Redesigning a nanobody against a YacL family protein

The site on this YacL family protein from Pseudoalteromonas poses a mixed chemical problem. Its strands and helices present aliphatic and aromatic side chains among charges of both signs, so a binder has to cover greasy surface without leaving polar groups stranded away from water.

Target sequence: MEYQFIRDPIAGLKVRISDEQALIARWLNEELDKSEVAELVARCHMMTKGQPAWVRLGNEIRFTLNADEALFEAHALFQEGDDISQYADDALELDDHGLVAGCGFEDFVALLMAWQAFIAGK

Starting nanobody: QVQLQESGGGLVQAGGSLRLSCTASGRTSSINVMGWFRQAPGKDREFVAAIKWSGGLTDNAGSVKGRFTISRDNAKNTVYLQMNSLKPEDTAVYYCAAWEKIRVIEVDTVDYWGQGTQVTVSS

Predicted structure:
């Protein structure tokens, strides 16, 4: 996963992540405050296999975490009449337009810890 | 302070339906997420469903997906759990939960609990 931390004079502290993971950057930039990042880092260190996934319902993005991966799903996937299960057949797939992103658990934890250090002024 | 009051529990035959309600009172403007957990005898309290107060994002536990629907009425400070196709394994005390901050949804992060309402599904 390729990402760049940015100190923007107007927009503040941001991360940019390319292509398929851009939704993860939006989540970090817009949905988590500093205390939430710290809490989530601590919870990641206690994650074990076989536990039920942890879910966070954000303003725009549903976040799901288990011991294998992190999944990010934008609100537009949950609008009335757009049940994605109806379109999961081989012949039909919804164009996600950046509405879904994900990464492996270890990549996610590394990213989250780096973000925590960056927003703390490191 | 936020207080949560559940209603709508009871006895129902397998395959039947119930609708639970949970009304919040007190400092309800501070609530960001509401939801339901359940606890069967001898088991840990487990997540059932949750809804983001603004925007309407939801999540349902895999065991109830497609059978239970969570919804909200913001004017009444009330969340509903519509439970269809009930099974004996759905028998539990159902607890309303509220979060003031957006957090990972689990027992340890809940800010306010209701007293619980019994749901019993007979075979």
């Amino acid at each position: 996963m390729e990402y760049q931390f940015i100190r923007d004079p107007i927009a503040g502290l941001k991360v940019r992540i390319s292509d398929e993971q851009a939704l993860i950057a939006r989540w970090l930039n817009e949905e988590l405050d500093k205390s939430e990042v710290a809490e989530l880092v601590a919870r990641c260190h206690m994650m074990t296999k076989g536990q039920p996934a942890w879910v966070r319902l954000g303003n725009e993005i549903r976040f799901t975490l288990n011991a294998d991966e992190a999944l990010f799903e934008a609100h537009a996937l949950f609008q009335e009449g757009d049940d994605i299960s109806q379109y999961a057949d081989d012949a039909l797939e919804l164009d996600d337009h950046g509405l879904v992103a994900g990464c492996g658990f270890e990549d996610f934890v590394a990213l989250l810890m780096a973000w925590q250090a960056f927003i703390a002024g490191k | 302070q936020v207080q949560l009051q559940e209603s709508g529990g009871g006895l129902v035959q397998a395959g039947g339906s119930l609708r639970l309600s949970c009304t919040a009172s007190g400092r309800t403007s501070s609530i960001n997420v509401m939801g339901w957990f359940r606890q069967a005898p001898g088991k840990d309290r487990e997540f059932v469903a949750a809804i983001k107060w603004s925007g309407g994002l939801t999540d349902n536990a895999g065991s109830v997906k497609g059978r239970f629907t969570i919804s909200r009425d913001n004017a009444k400070n009330t969340v509903y759990l519509q439970m269809n196709s009930l099974k004996p394994e759905d028998t539990a005390v159902y607890y309303c939960a509220a979060w003031e901050k957006i957090r990972v949804i689990e027992v340890d992060t809940v800010d306010y609990w209701g007293q619980g309402t019994q749901v019993t599904v007979s075979s």

All structures and outcomes here come from a structure prediction model, not from measurement, and real binding may differ. Residues are numbered sequentially along each chain rather than by an antibody scheme. Each design is made from and compared with the current lead, initially the starting nanobody.

1. G55S, in CDR2, ranks worse. The original glycine hydrogen-bonds through its backbone to target H75, whereas the serine design cannot be placed reliably on the target. Serine has the same backbone groups, so the cost may lie in its added bulk or its narrower range of backbone angles.

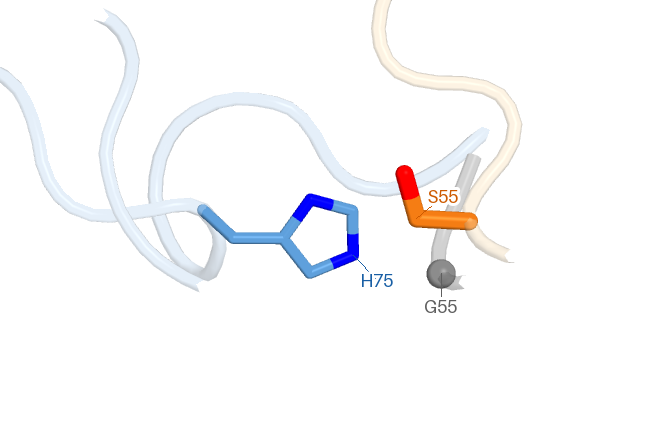
G55S is shown near target H75, with the old side chain in gray, the new one in orange and target residues in blue. These views use one predicted model apiece and draw its polar contacts as dashes; the discussion ignores those that don't recur across predictions.

2. D59G, also in CDR2, is predicted to weaken binding. The aspartate rests against target V55, and with glycine the binding geometry becomes uncertain. Even a charged side chain can supply packing, and removing it may also loosen the backbone.

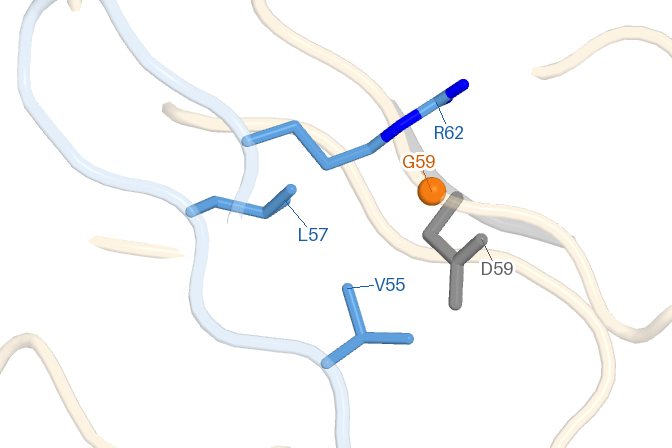
D59G is shown with target V55, L57 and R62.

3. The CDR3 change T109E is inferior by the score. Threonine only grazes target R43. Glutamate could in principle pair with that arginine, but no dependable complex emerges. Repulsion from nearby target E39 is one possible reason.

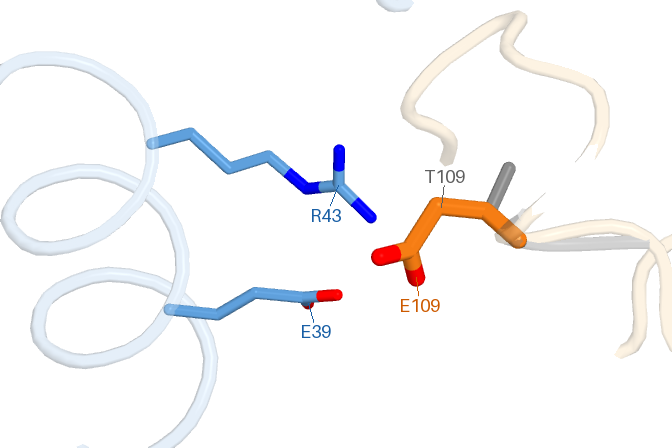
T109E is overlaid on the earlier design's pose, beside target E39 and R43.

4. With V33T in CDR1, predicted binding is reduced. Valine lightly brushes target L57, and the threonine design has no clear placement. The two side chains are similar in shape, which suggests that a hydroxyl is less welcome here than a methyl group.

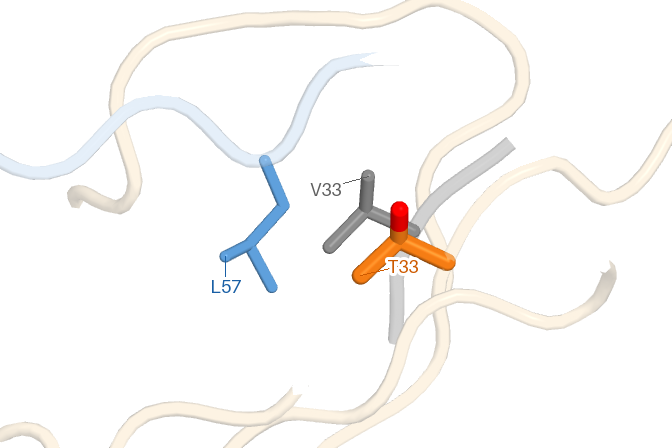
V33T is shown next to target L57.

5. I105V, in CDR3, ranks worse. Isoleucine forms a backbone-to-backbone hydrogen bond with target V55 and lies against target L57. Valine leaves the complex poorly defined, perhaps because its shorter side chain gives less hydrophobic support to that backbone pairing.

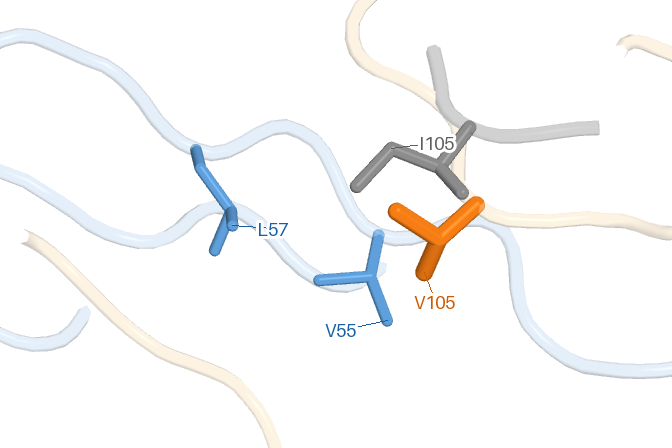
I105V is shown with target V55 and L57.

6. K101N, in CDR3, is inferior by the score. The lysine has no persistent partner on the target, yet replacing it with a shorter, neutral amide makes the nanobody's position uncertain. The contacts do not explain this result.

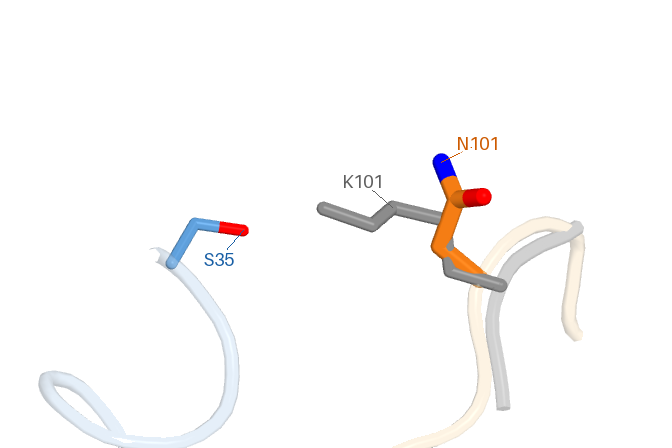
K101N is overlaid on the earlier design's pose, near target S35.

7. K101Y, at the same position, is predicted to weaken binding. Again there is no stable contact to lose, and no trustworthy complex results. Asparagine and tyrosine both remove a positive charge, so that charge may matter indirectly.

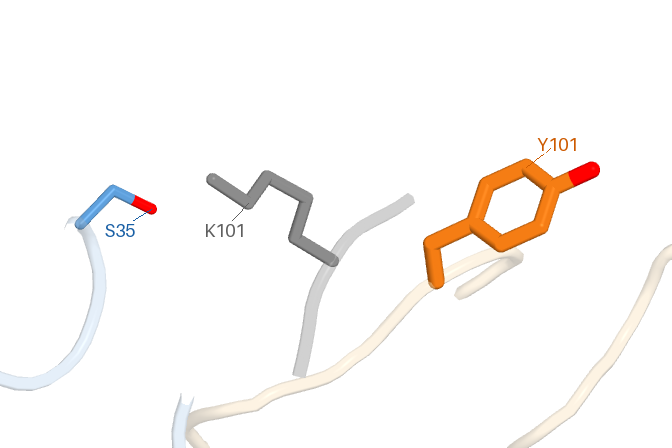
K101Y is shown near target S35.

8. The CDR1 change N32K ranks worse. Asparagine makes no lasting contact with the target, and the lysine design does not settle into a reliable orientation. An effect on loop shape is conceivable, but the contacts offer no answer.

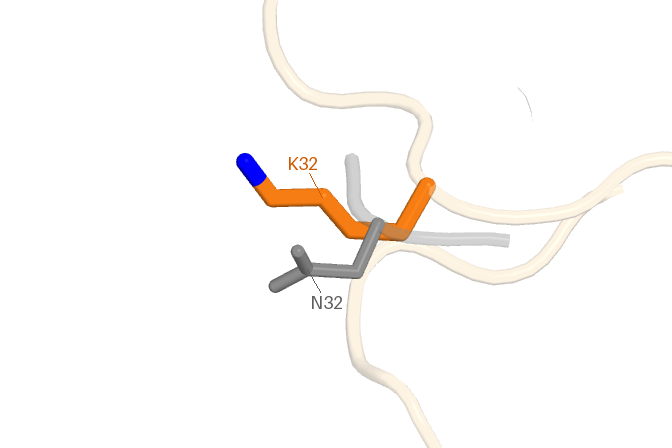
N32K is shown with no target residue close enough to draw.

9. Predicted binding is reduced by D108I in CDR3. Aspartate is only just in contact with target R43, and isoleucine leaves the interface unresolved. Replacing an acid with a hydrocarbon may remove a useful attraction, since charges act beyond touching distance.

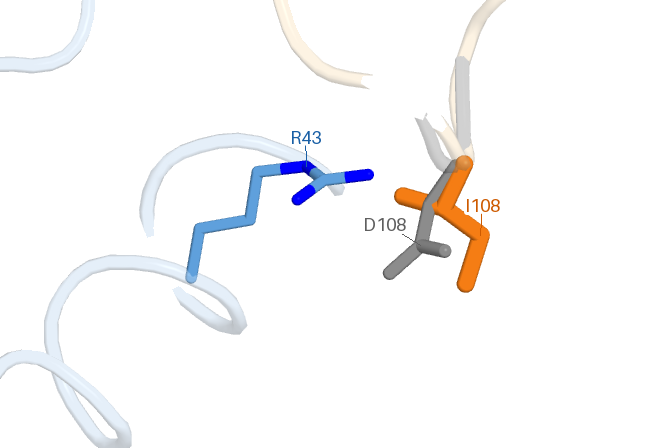
D108I is overlaid on the earlier design's pose, beside target R43.

10. With V104G in CDR3, predicted binding is essentially unchanged. Valine sits against target R43 and W54, while glycine merely skims target W54 and V55. That packing seems dispensable here, or its loss is offset by backbone freedom. The starting nanobody remains the current lead.

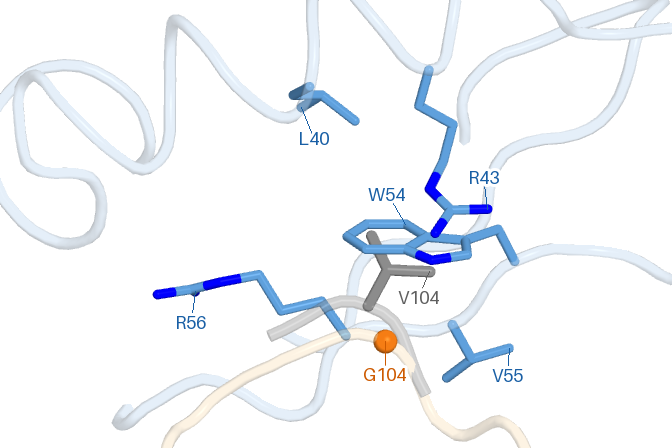
V104G is shown with target L40, R43, W54, V55 and R56.

11. K52N, in CDR2, ranks far better. Lysine simply leans on target L57 and G58. Asparagine hydrogen-bonds to the backbone of both and to target N59, while still touching target L57. Its short amide, able to donate and accept hydrogen bonds, appears well matched to this junction of strand and loop. Elsewhere, binder L57 gains packing against target R62, and binder D59 against target L57. This design becomes the current lead.

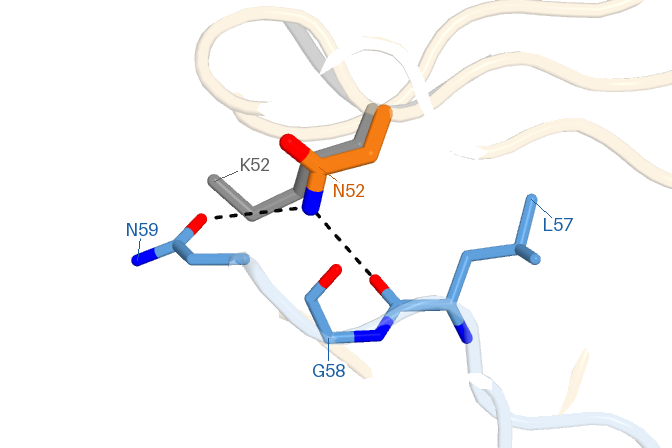
K52N is shown with target L57, G58 and N59.

12. T58S, in CDR2, is predicted to strengthen binding. Both residues make a backbone hydrogen bond to target R62, so the benefit may come from a shift in how the nanobody sits. Binder D108 takes over from binder E106 in the salt bridge to target R43, and E106 now hydrogen-bonds to and rests against target W54. Binder D59 loses its contact with target L57. T58S is carried forward with K52N.

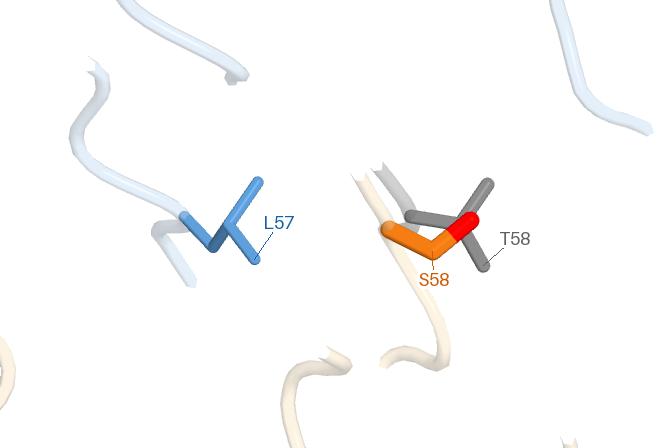
T58S is shown near target L57.

13. S58Y, at that same position, is far inferior by the score. Serine bonds to target R62 through its backbone, whereas tyrosine yields no credible arrangement of the two proteins. With serine ahead of threonine and tyrosine well behind serine, space here appears limited.

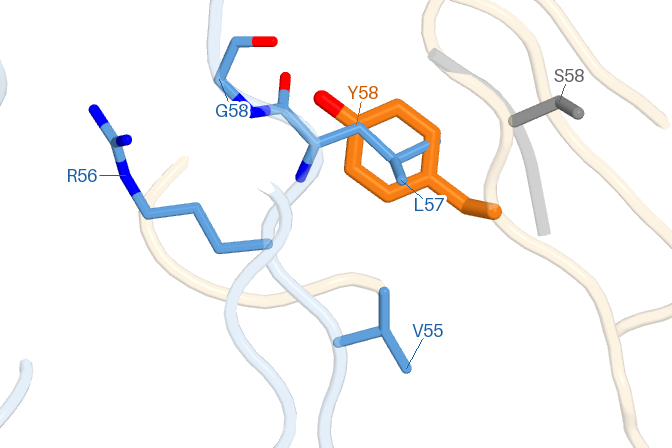
S58Y is overlaid on the earlier design's pose, with target V55, R56, L57 and G58.

14. E106N, in CDR3, ranks about the same. Glutamate's hydrogen bond and packing with target W54 give way to a glancing contact with target R43. Those interactions may contribute little overall, as is common when polar groups can bond to water instead. The current lead keeps E106.

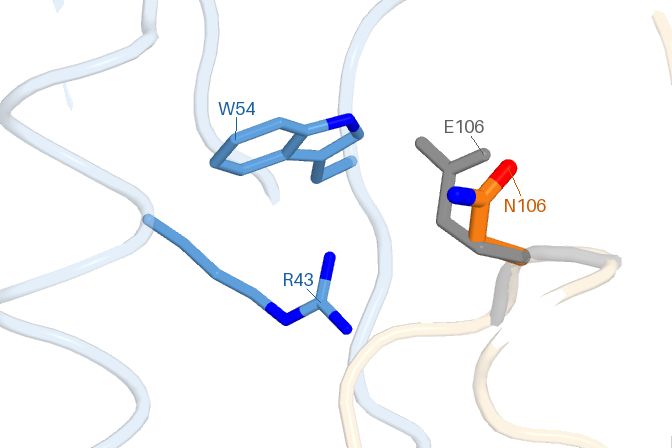
E106N is shown with target R43 and W54.

15. Predicted binding is sharply reduced by L57R in the binder's CDR2. Leucine nestles among target E60, I61, R62, H75 and F78, but the arginine design cannot be positioned with confidence. Despite the nearby acid, this partly hydrophobic patch probably suits a compact nonpolar group better than a long, charged one.

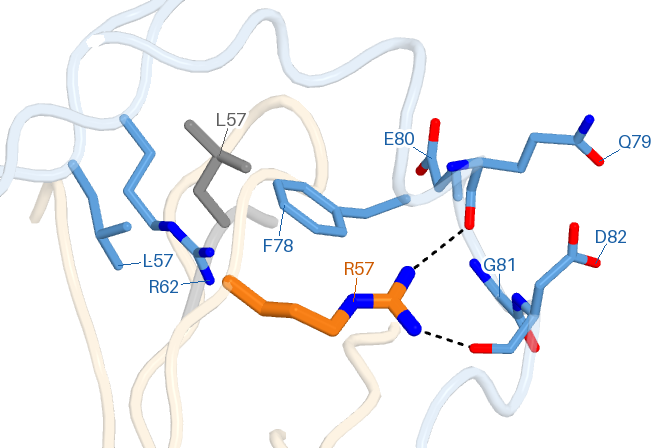
Binder L57R is shown with target residues including L57, R62, F78, E80 and D82.

16. R103K, in CDR3, ranks worse. Arginine forms a salt bridge with target E39, despite lying near the like charge of target R43. Lysine loses that bridge and only brushes target V55 and R56. Binder E106 regains its bridge to target R43 but loses packing against target W54. Positive charge alone seems insufficient without arginine's reach and broad hydrogen-bonding tip.

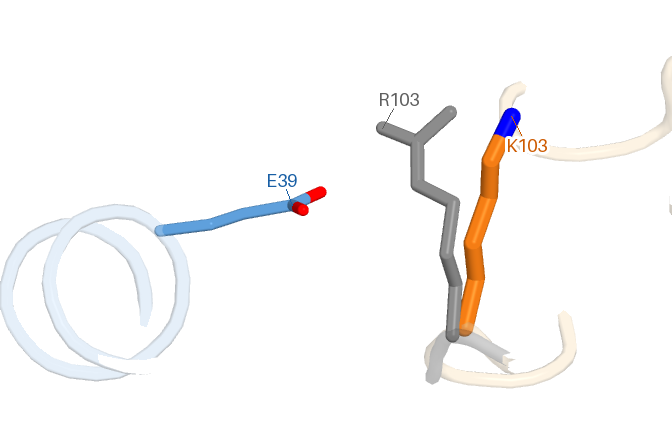
R103K is shown with target E39.

17. V104N, in CDR3, is predicted to weaken binding greatly. Asparagine keeps valine's contact with target W54 but not with target R43. Binder E106 also loses its packing against W54, and binder D108 its salt bridge to R43. Since glycine is tolerated, albeit in an earlier lead, the likelier problem is a polar amide disturbing its neighbours rather than the absence of valine.

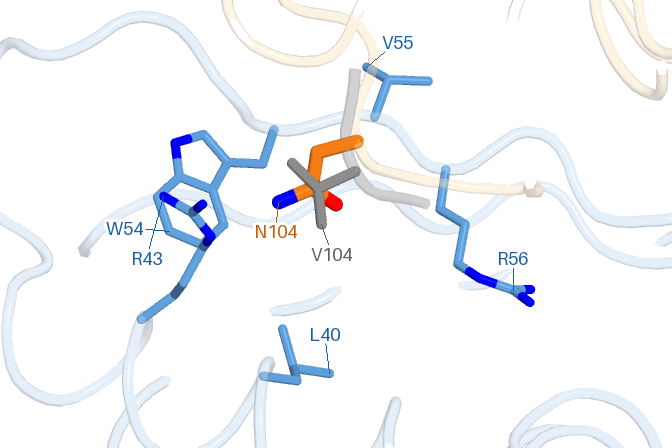
V104N is shown with target L40, R43, W54, V55 and R56.

18. W99L, in CDR3, is superior by the score. Neither residue contacts the target consistently, so the effect is probably indirect, with the smaller leucine letting its surroundings resettle. The binder's framework F47 and CDR3 I105 gain packing against target V55, and binder D59 against target R62, while binder V104 loses its packing against target R43. The change is kept.

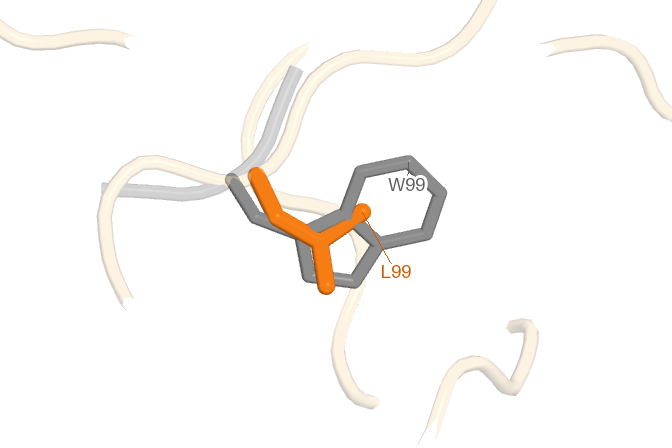
W99L is shown with no target residue close enough to draw.

The best design overall is K52N/T58S/W99L, which ranks far better than the start and has a confidently predicted interface.

Final nanobody: QVQLQESGGGLVQAGGSLRLSCTASGRTSSINVMGWFRQAPGKDREFVAAINWSGGLSDNAGSVKGRFTISRDNAKNTVYLQMNSLKPEDTAVYYCAALEKIRVIEVDTVDYWGQGTQVTVSS

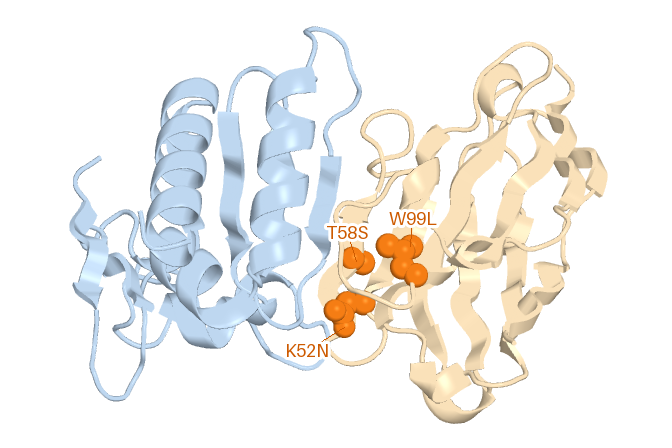
The final complex is shown with the target in pale blue, the binder in pale orange and the side chains that differ from the start as orange spheres.

Against this target, the predictions favor an interface shared between CDR2 and CDR3. In CDR2, they favor a short amide at position 52 to hydrogen-bond with target L57, G58 and N59, and a leucine at 57 for the patch around target I61 and F78. Small residues suit positions 55 and 58, glycine and serine respectively, where the backbone does the bonding. Binder D59 supplies packing and, in the final model, a salt bridge to target R62.

In CDR3, the predictions favor isoleucine at 105 along target V55 and L57, arginine at 103 opposite target E39, and aspartate at 108 opposite target R43. Leucine is preferred to tryptophan at 99, apparently for indirect reasons. Position 106 tolerates asparagine, and 104 tolerates glycine, at least in the starting nanobody.

The predictions most strongly disfavor arginine at binder position 57, a bulky ring at 58 and a polar amide at 104. They also favor retaining binder N32, V33, K101 and T109 over the replacements tried, so a residue with little or no target contact is not necessarily free to change.